A minibinder against a DUF3830 family protein

An aspartate in a loop of the target, a DUF3830 family protein from Oscillospiraceae, meets two lysines and a tyrosine of the starting design, an 82-residue minibinder. All structures and binding effects described here are model predictions, not experimental findings.

Target sequence: MRKIKIEFPKARITVYATVLEDKFPELADEFWEKIKEPMECEAHNTLSTGDYVQCRPIPPYHVPKYVGDQSNPLGGSDVPALCDCVNGDIAWSGWYFALTYGPCTEPLPNMGPIMAKVDPEYLDEFHRGGMDCWNHTYLYHELATVIFSRGEEA

Starting binder: MDYRNLTPEDIAYLLREREKLEREYRKISKRFVKKDPRDLTLKDAYFIKFKEAIDNAYKYPGRLLLYLRKAKWYLKKYKESD

Structure prediction before any mutation:
């Protein structure tokens, strides 16, 4: 199974997530190609959604084409509500990763299907990484980044 | 318990839970020392998230379960941190 390496540079945290290979194999292949080289992203926490961070690549490498509804950009019926996601859930929106690092309180859909889950042994570190992103945005007023790259296969 | 399908008994239970969490908040807040944001620890950030979740549980009754779940989650994190 493919692994995603996730780094929070300012927190000095590295974790690994396992790709969910069976539900949307074409989407998995899509982001796997995009992280052939490390993808450095800006961490954008939102106030209204809960413990959720959208990780958009720097610089942007495509313009998403939405037909009416960004909350369902891939047309998938398996896009969960944010409030049903848990720490360690990694969504792929078609062009960026979105991370759930703690409780979410928004009943609206995630930005895409859950495509990977942080390995259980890394869940506490992953949560701390998300908290560091939140701290930088709202307490320090500084940019935080997250880096996605290929990890070793298990 | 599903936040979309709360019975009146569920709501009564959640309101009692909110009151219990508010009492926990008041106990902890007596010990909280205001600091420069750069001096805040992870434990302090957990308390801030706990407080915000409780405040929102009062402000947004339609999401009562969701905010109380978050408040309980961060209270646990706060108590588990050094």
């Amino acid at each position: 199974m493919r692994k995603i390496k996730i780094e929070f540079p300012k927190a000095r945290i590295t974790v690994y997530a396992t790709v969910l290979e069976d539900k949307f194999p074409e989407l998995a292949d899509e982001f796997w190609e995009k992280i052939k080289e490390p993808m450095e992203c800006e961490a954008h926490n939102t106030l209204s959604t809960g413990d959720y961070v959208q990780c958009r690549p720097i610089p942007p490498y495509h313009v998403p084409k939405y037909v009416g509804d960004q909350s369902n950009p891939l047309g998938g019926s398996d896009v969960p509500a944010l409030c049903d996601c848990v720490n360690g859930d990694i969504a792929w929106s078609g062009w960026y990763f979105a991370l759930t690092y703690g409780p979410c309180t928004e009943p609206l859909p995630n930005m895409g299907p859950i495509m990977a889950k942080v390995d259980p042994e890394y869940l506490d570190e992953f949560h701390r990484g998300g908290m560091d992103c939140w701290n930088h945005t709202y307490l320090y007023h500084e940019l935080a980044t997250v880096i996605f790259s290929r990890g070793e296969e298990a | 318990m599903d936040y979309r399908n709360l019975t009146p008994e569920d709501i009564a239970y959640l309101l009692r839970e909110r009151e219990k969490l508010e009492r926990e908040y008041r106990k902890i807040s007596k010990r909280f020392v205001k600091k420069d944001p750069r001096d805040l620890t992870l434990k302090d950030a957990y308390f801030i998230k706990f407080k915000e979740a409780i405040d929102n549980a009062y402000k947004y009754p339609g999401r009562l379960l969701l905010y109380l779940r978050k408040a309980k989650w961060y209270l646990k994190k706060y108590k588990e941190s050094d």

That aspartate is Asp51, and its binder partners are Lys49 on helix 2 and Lys70 and Tyr74 on helix 3. Helix 2 also lies against the target helix bearing His127 and Met131, while helix 3 covers target Cys83, Pro103 and Thr105. Each variant is made from the best design so far, the incumbent. Mutated residues always belong to the binder, and the residues they touch to the target.

The first variant combines Y3W, P37Q and Y67R. The loop residues Tyr3 and Pro37 rest on Cys83 and Pro107 and on Leu139, respectively, while Tyr67 in helix 3 touches Thr105. The variant scores above the start and becomes the incumbent. Trp3 keeps Cys83, Gln37 makes little contact, and Arg67 adds a hydrogen bond to Thr105. That bond may help, as may a new one from the binder's Leu40 backbone to Tyr140, but no mutation is isolated.

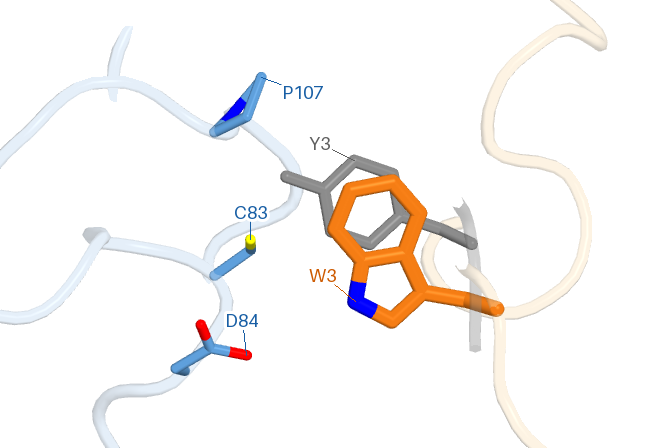
Y3W, with the old side chain gray, the new orange, and target Cys83, Asp84 and Pro107 blue. Each close-up shows one of several predicted models, with close polar atoms joined by dashes; the description keeps to bonds found in a majority of the models.

Next come K49R, R63Q and L66M. Lys49 pairs with Asp51 and lies on Met131 and Trp134, loop residue Arg63 pairs with Glu106, and Leu66 in helix 3 covers Cys83 and Thr105. By the model, binding is far less likely. No reliable pose emerges, though losing the charge at position 63 is one plausible cause.

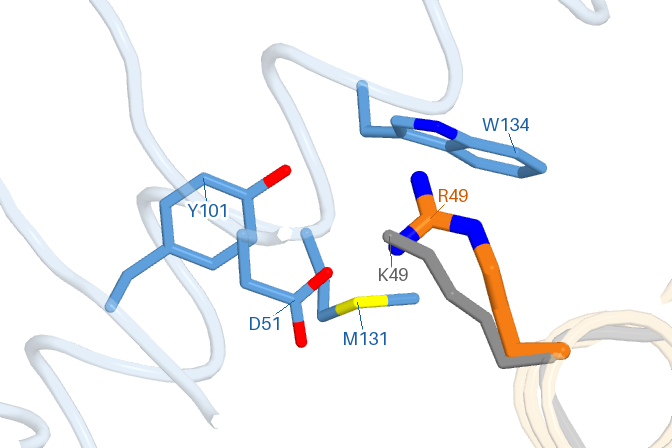
K49R laid onto the incumbent's pose, with target Asp51, Met131 and Trp134.

R4Y, R63N and W73D replace two loop arginines, salt-bridged to Asp84 and Glu106, and a helix 3 tryptophan lying on Pro103 and His127. This variant scores far below the incumbent and cannot be placed with confidence. Removing two cations and adding an anion probably suits this acidic site poorly.

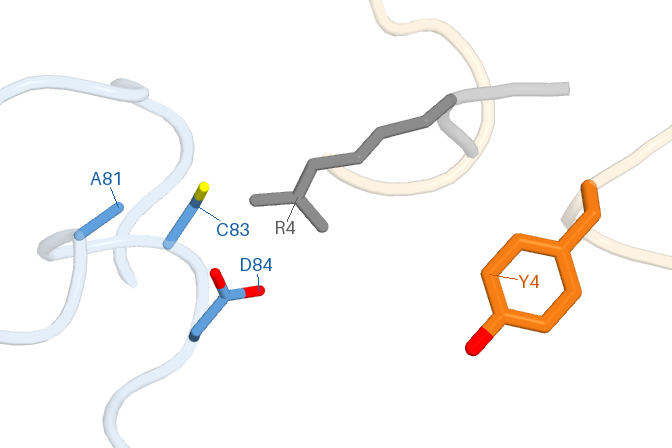
R4Y laid onto the incumbent's pose, with target Ala81, Cys83 and Asp84.

R4G, L42E and K77E alter the Arg4 bridge to Asp84, the helix 2 contact of Leu42 with Met131, and the helix 3 bridge from Lys77 to Asp124. The modelled interface deteriorates sharply. The pose is uncertain, but charge repulsion is a reasonable suspect.

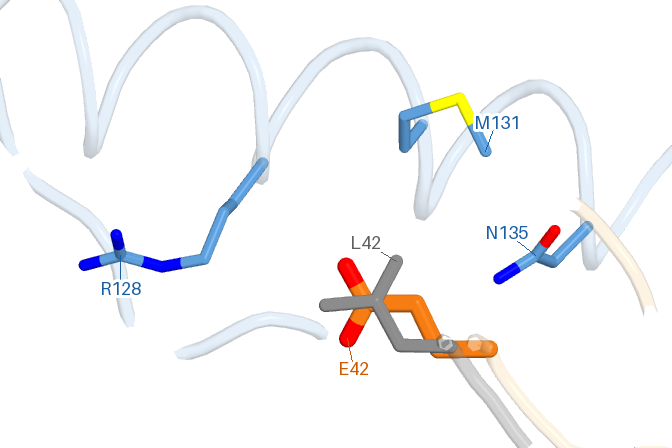
L42E beside target Arg128, Met131 and Asn135.

In the variant with Q37V, R63L and L66F, the outgoing Gln37 grazes Leu139, Arg63 holds Glu106 and the Thr105 backbone, and Leu66 covers Cys83 and Thr105. It scores far below the incumbent. Val37 settles on Leu139 and Phe66 keeps both partners, but Leu63 hardly reaches the target and Arg4 loses Asp84. The lost salt bridges may matter, even though Arg67 picks up Glu106.

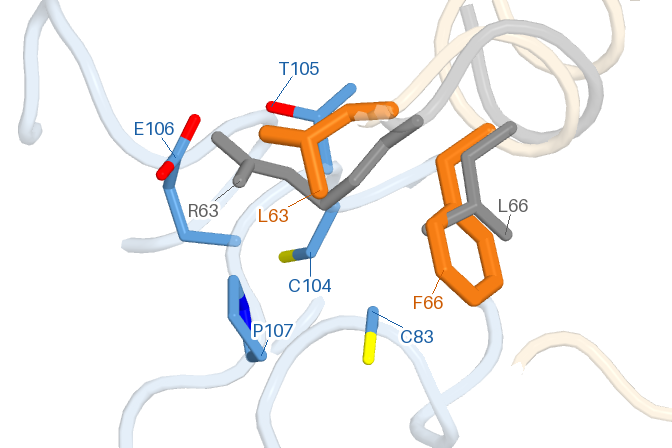
R63L and L66F with target Cys83, Thr105 and Glu106.

A45G and Y46E on helix 2 accompany K77E. Ala45 touches Trp134, Tyr46 hydrogen-bonds to His127 and lies on Met131, and Lys77 pairs with Asp124. The model finds binding much less likely. Gly45 and Glu46 make only glancing contact, and Glu77 sits near Asp124, suggesting lost packing compounded by repulsion.

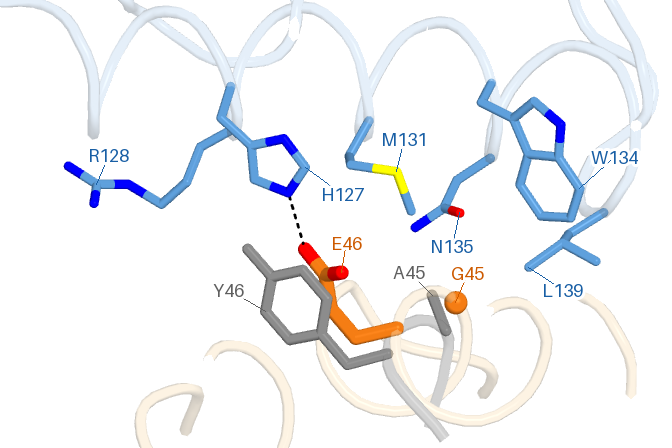
A45G and Y46E facing target His127, Met131 and Trp134.

A45T, R63K and W73Y change the residues touching Trp134, Glu106, and Pro103 with His127, respectively. The modelled interface deteriorates greatly. Lys63 keeps the salt bridge but not the Thr105 backbone bond, Thr45 hydrogen-bonds to Asn135, and Tyr73 to His127. The binder's Tyr74 leaves His127 and Met131, but the contacts do not clearly explain so large a fall.

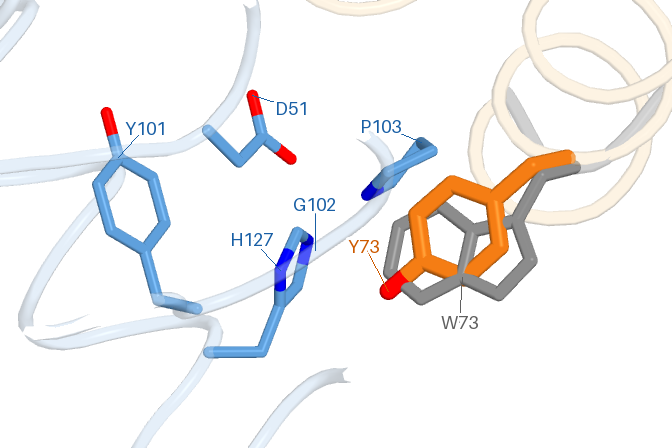
W73Y among target Asp51, Pro103 and His127.

K49R, L66F and R67S act on the lysine at Asp51, the leucine on Cys83 and Thr105, and the arginine bonded to Thr105. The result scores far below the incumbent, with no dependable pose. Arginine's broad tip may fit poorly where Lys49 sits, though either other mutation could be responsible.

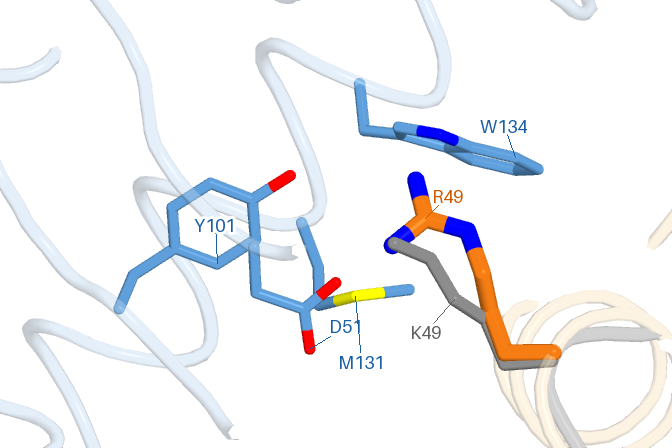
K49R overlaid on the incumbent's pose, near target Asp51, Tyr101 and Trp134.

L40F, R63K and K70L come next. Loop residue Leu40 rests on Leu139, Arg63 pairs with Glu106, and Lys70 bridges to Asp51 and bonds to the Pro103 backbone. The modelled interface improves, and all three mutations are carried forward. Phe40 and Lys63 keep Leu139 and Glu106, while Leu70 nestles against Gly50, Pro103 and Thr105. The binder's Lys49 trades Asp51 for the Leu47 backbone, and its Glu52 meets Ser48. Both salt bridges to Asp51 are gone, so nonpolar packing may serve better here, although no single mutation can be credited.

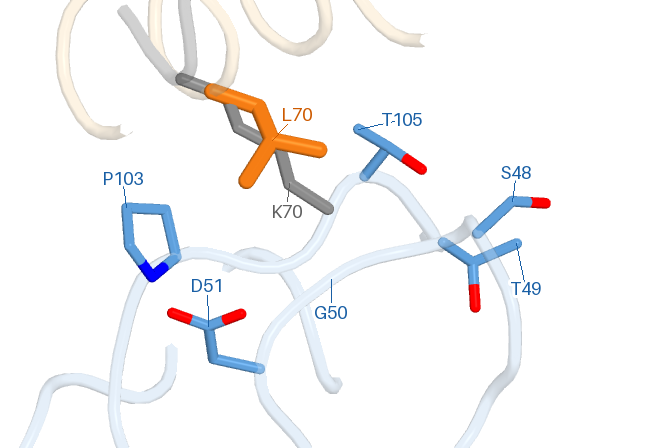
K70L among target Gly50, Asp51, Pro103 and Thr105.

F40M, K49G and Y74P replace the ring on Leu139, the lysine along Met131 and Trp134, and the tyrosine bonded to Asp51. Binding becomes far less likely, by the model, and the pose is unresolved. Glycine and proline both tend to destabilize helices, which may add to the cost of the lost side chains.

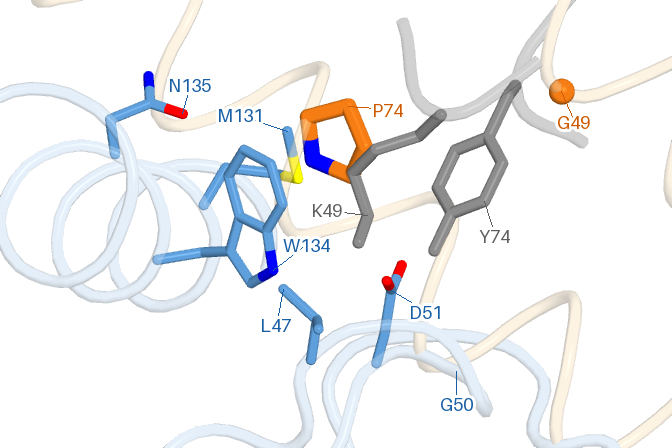
K49G and Y74P laid onto the incumbent's pose, with target Leu47, Asp51 and Trp134.

With W3Y, L42W and W73T, the contacts at stake are Trp3 on Cys83 and Pro107, Leu42 on Arg128 and Met131, and Trp73, now bonded to Asp51, on Gly102, Pro103 and His127. The variant scores far below the incumbent. Tyr3 bonds to Asp84 and Trp42 reaches Asp132, but Thr73 retains only Pro103. Threonine is probably too small to replace the indole.

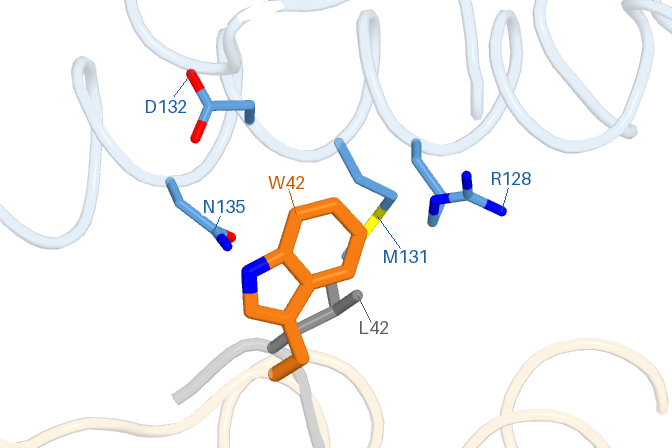
L42W against target Arg128, Met131 and Asp132.

R38F, A45F and W73Y alter a loop arginine that skims Leu139 and Tyr140, an alanine now just brushing Met131 and Trp134, and the tryptophan at Asp51. The modelled interface deteriorates severely, leaving no trustworthy pose. Phe45 may crowd the target helix, and tyrosine may be an inadequate substitute at position 73.

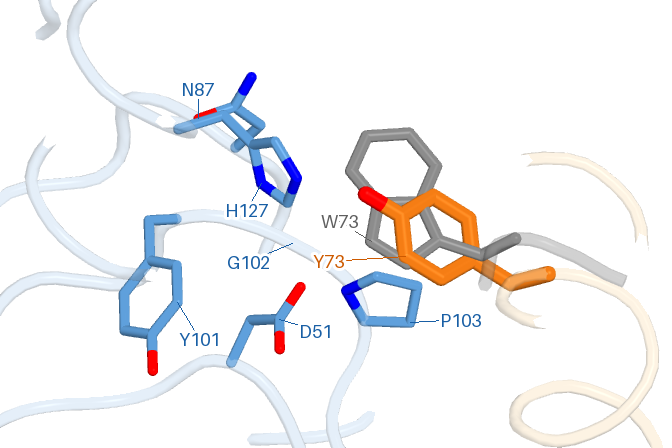
W73Y with target Asp51, Gly102, Pro103 and His127.

K49P, L66N and R69P affect Lys49 on Met131 and Trp134, Leu66 on Cys83 and Thr105, and Arg69, which bonds to the backbone of Cys83 and Cys104. By the model, this variant is much less likely to bind. Its placement is uncertain, and a proline in each contacting helix plausibly distorts both.

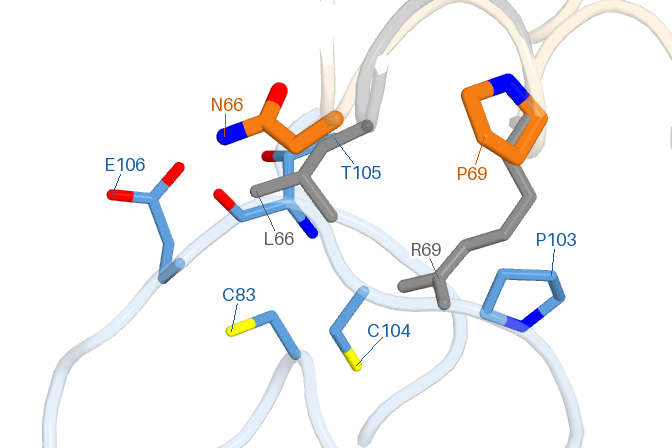
L66N and R69P laid onto the incumbent's pose, with target Cys83, Cys104 and Thr105.

R38H, E52H and K63V exchange the arginine near Tyr140, the helix 2 glutamate on Ser48, and the lysine paired with Glu106. The design scores far below the incumbent. His38 bonds to Glu142 and His52 lies on Leu47 and Ser48, but Val63 scarcely touches the target. The missing positive charge is again a likely contributor.

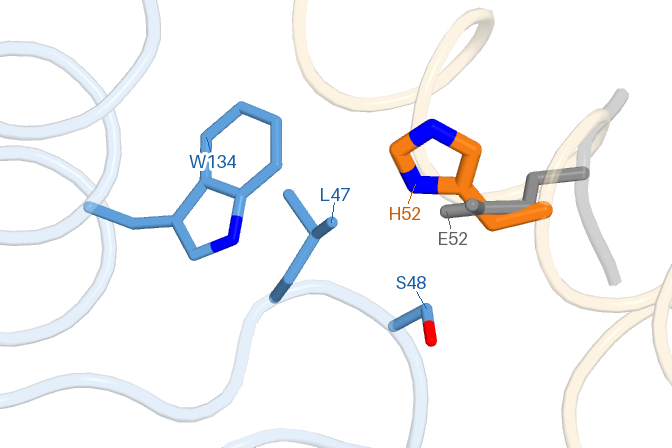
E52H beside target Leu47, Ser48 and Trp134.

F40W, I48N and L70I involve Phe40 on Leu139, helix 2 residue Ile48 at that leucine's edge, and Leu70 on Gly50, Pro103 and Thr105. The modelled interface deteriorates steeply. Without a reliable pose the cause is unclear, although isoleucine branches nearer the backbone than leucine and may fit less well.

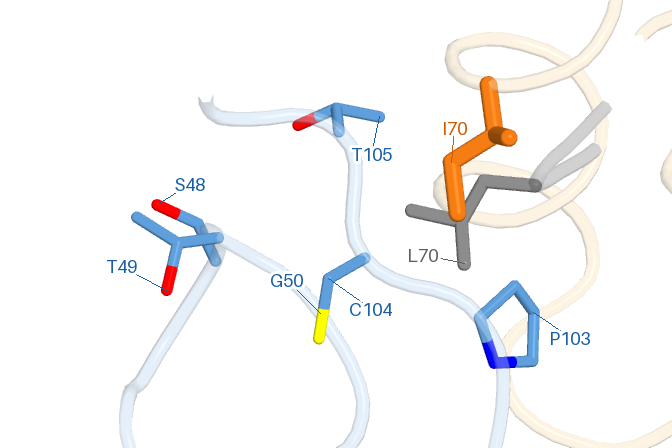
L70I near target Gly50, Pro103 and Thr105.

R4E, F40H and K77S replace the partners of Asp84, Leu139 and Asp124, respectively. The model makes binding far less likely and settles on no firm pose. Both aspartates lose their cationic partners, which probably contributes.

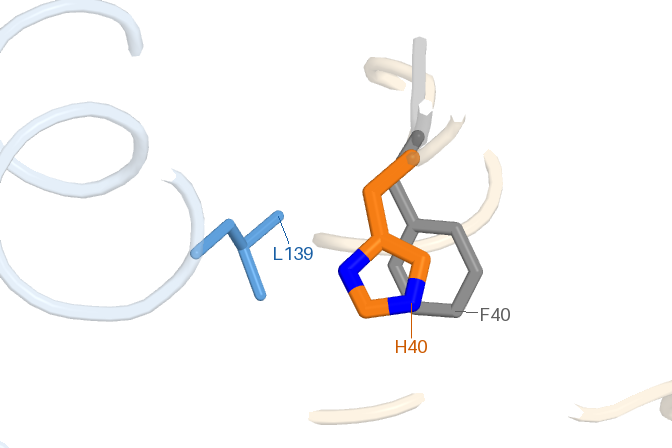
F40H beside target Leu139.

Q37E, K49R and Y74F change the glutamine grazing Leu139, the lysine bonded to the Leu47 backbone, and the tyrosine bonded to Asp51. This variant scores far below the incumbent. The binder shifts, bringing Glu37 to target His62 and both Arg49 and Phe74 to target Glu42, with Arg49 near the like charge of target Arg56. The original hydrogen bonds may help to position the helices.

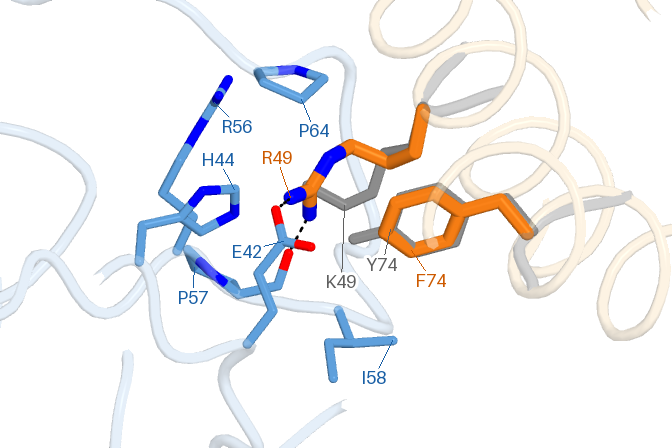
K49R and Y74F, with the old binder laid onto the new pose, near target Glu42 and Arg56.

The best design carries Y3W, P37Q, L40F, R63K, Y67R and K70L. It scores far above the start, and its interface is predicted with confidence.

Final binder: MDWRNLTPEDIAYLLREREKLEREYRKISKRFVKKDQRDFTLKDAYFIKFKEAIDNAYKYPGKLLLRLRLAKWYLKKYKESD

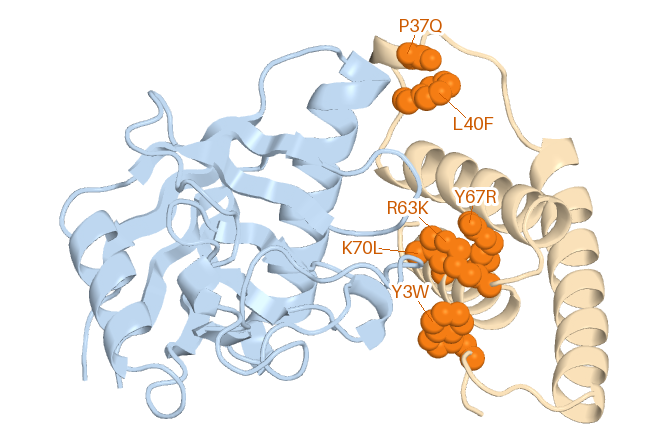
The final complex, with the target pale blue, the binder pale orange, and side chains that differ from the start as orange spheres.

The predictions favor a nonpolar and aromatic face on helix 3: leucines at 66 and 70 against target Thr105 and its neighbors, with Trp73 and Tyr74 offering neutral hydrogen bonds to target Asp51. On helix 2 they favor Leu42, Tyr46 and Lys49 around target Met131, with a small alanine at 45. In the binder's loops, Trp3 covers target Cys83 and Phe40 covers target Leu139. Positive side chains complete the interface, with Arg4, Lys63 and Lys77 meeting target Asp84, Glu106 and Asp124, and Arg69 bonding to the target backbone.

Because mutations come in threes, each preference is an inference. On that footing, the predictions argue against removing those positive charges, placing acids opposite the target's acids, putting proline or glycine in the contacting helices, and making even conservative replacements of the binder's Lys49, Trp73 or Tyr74.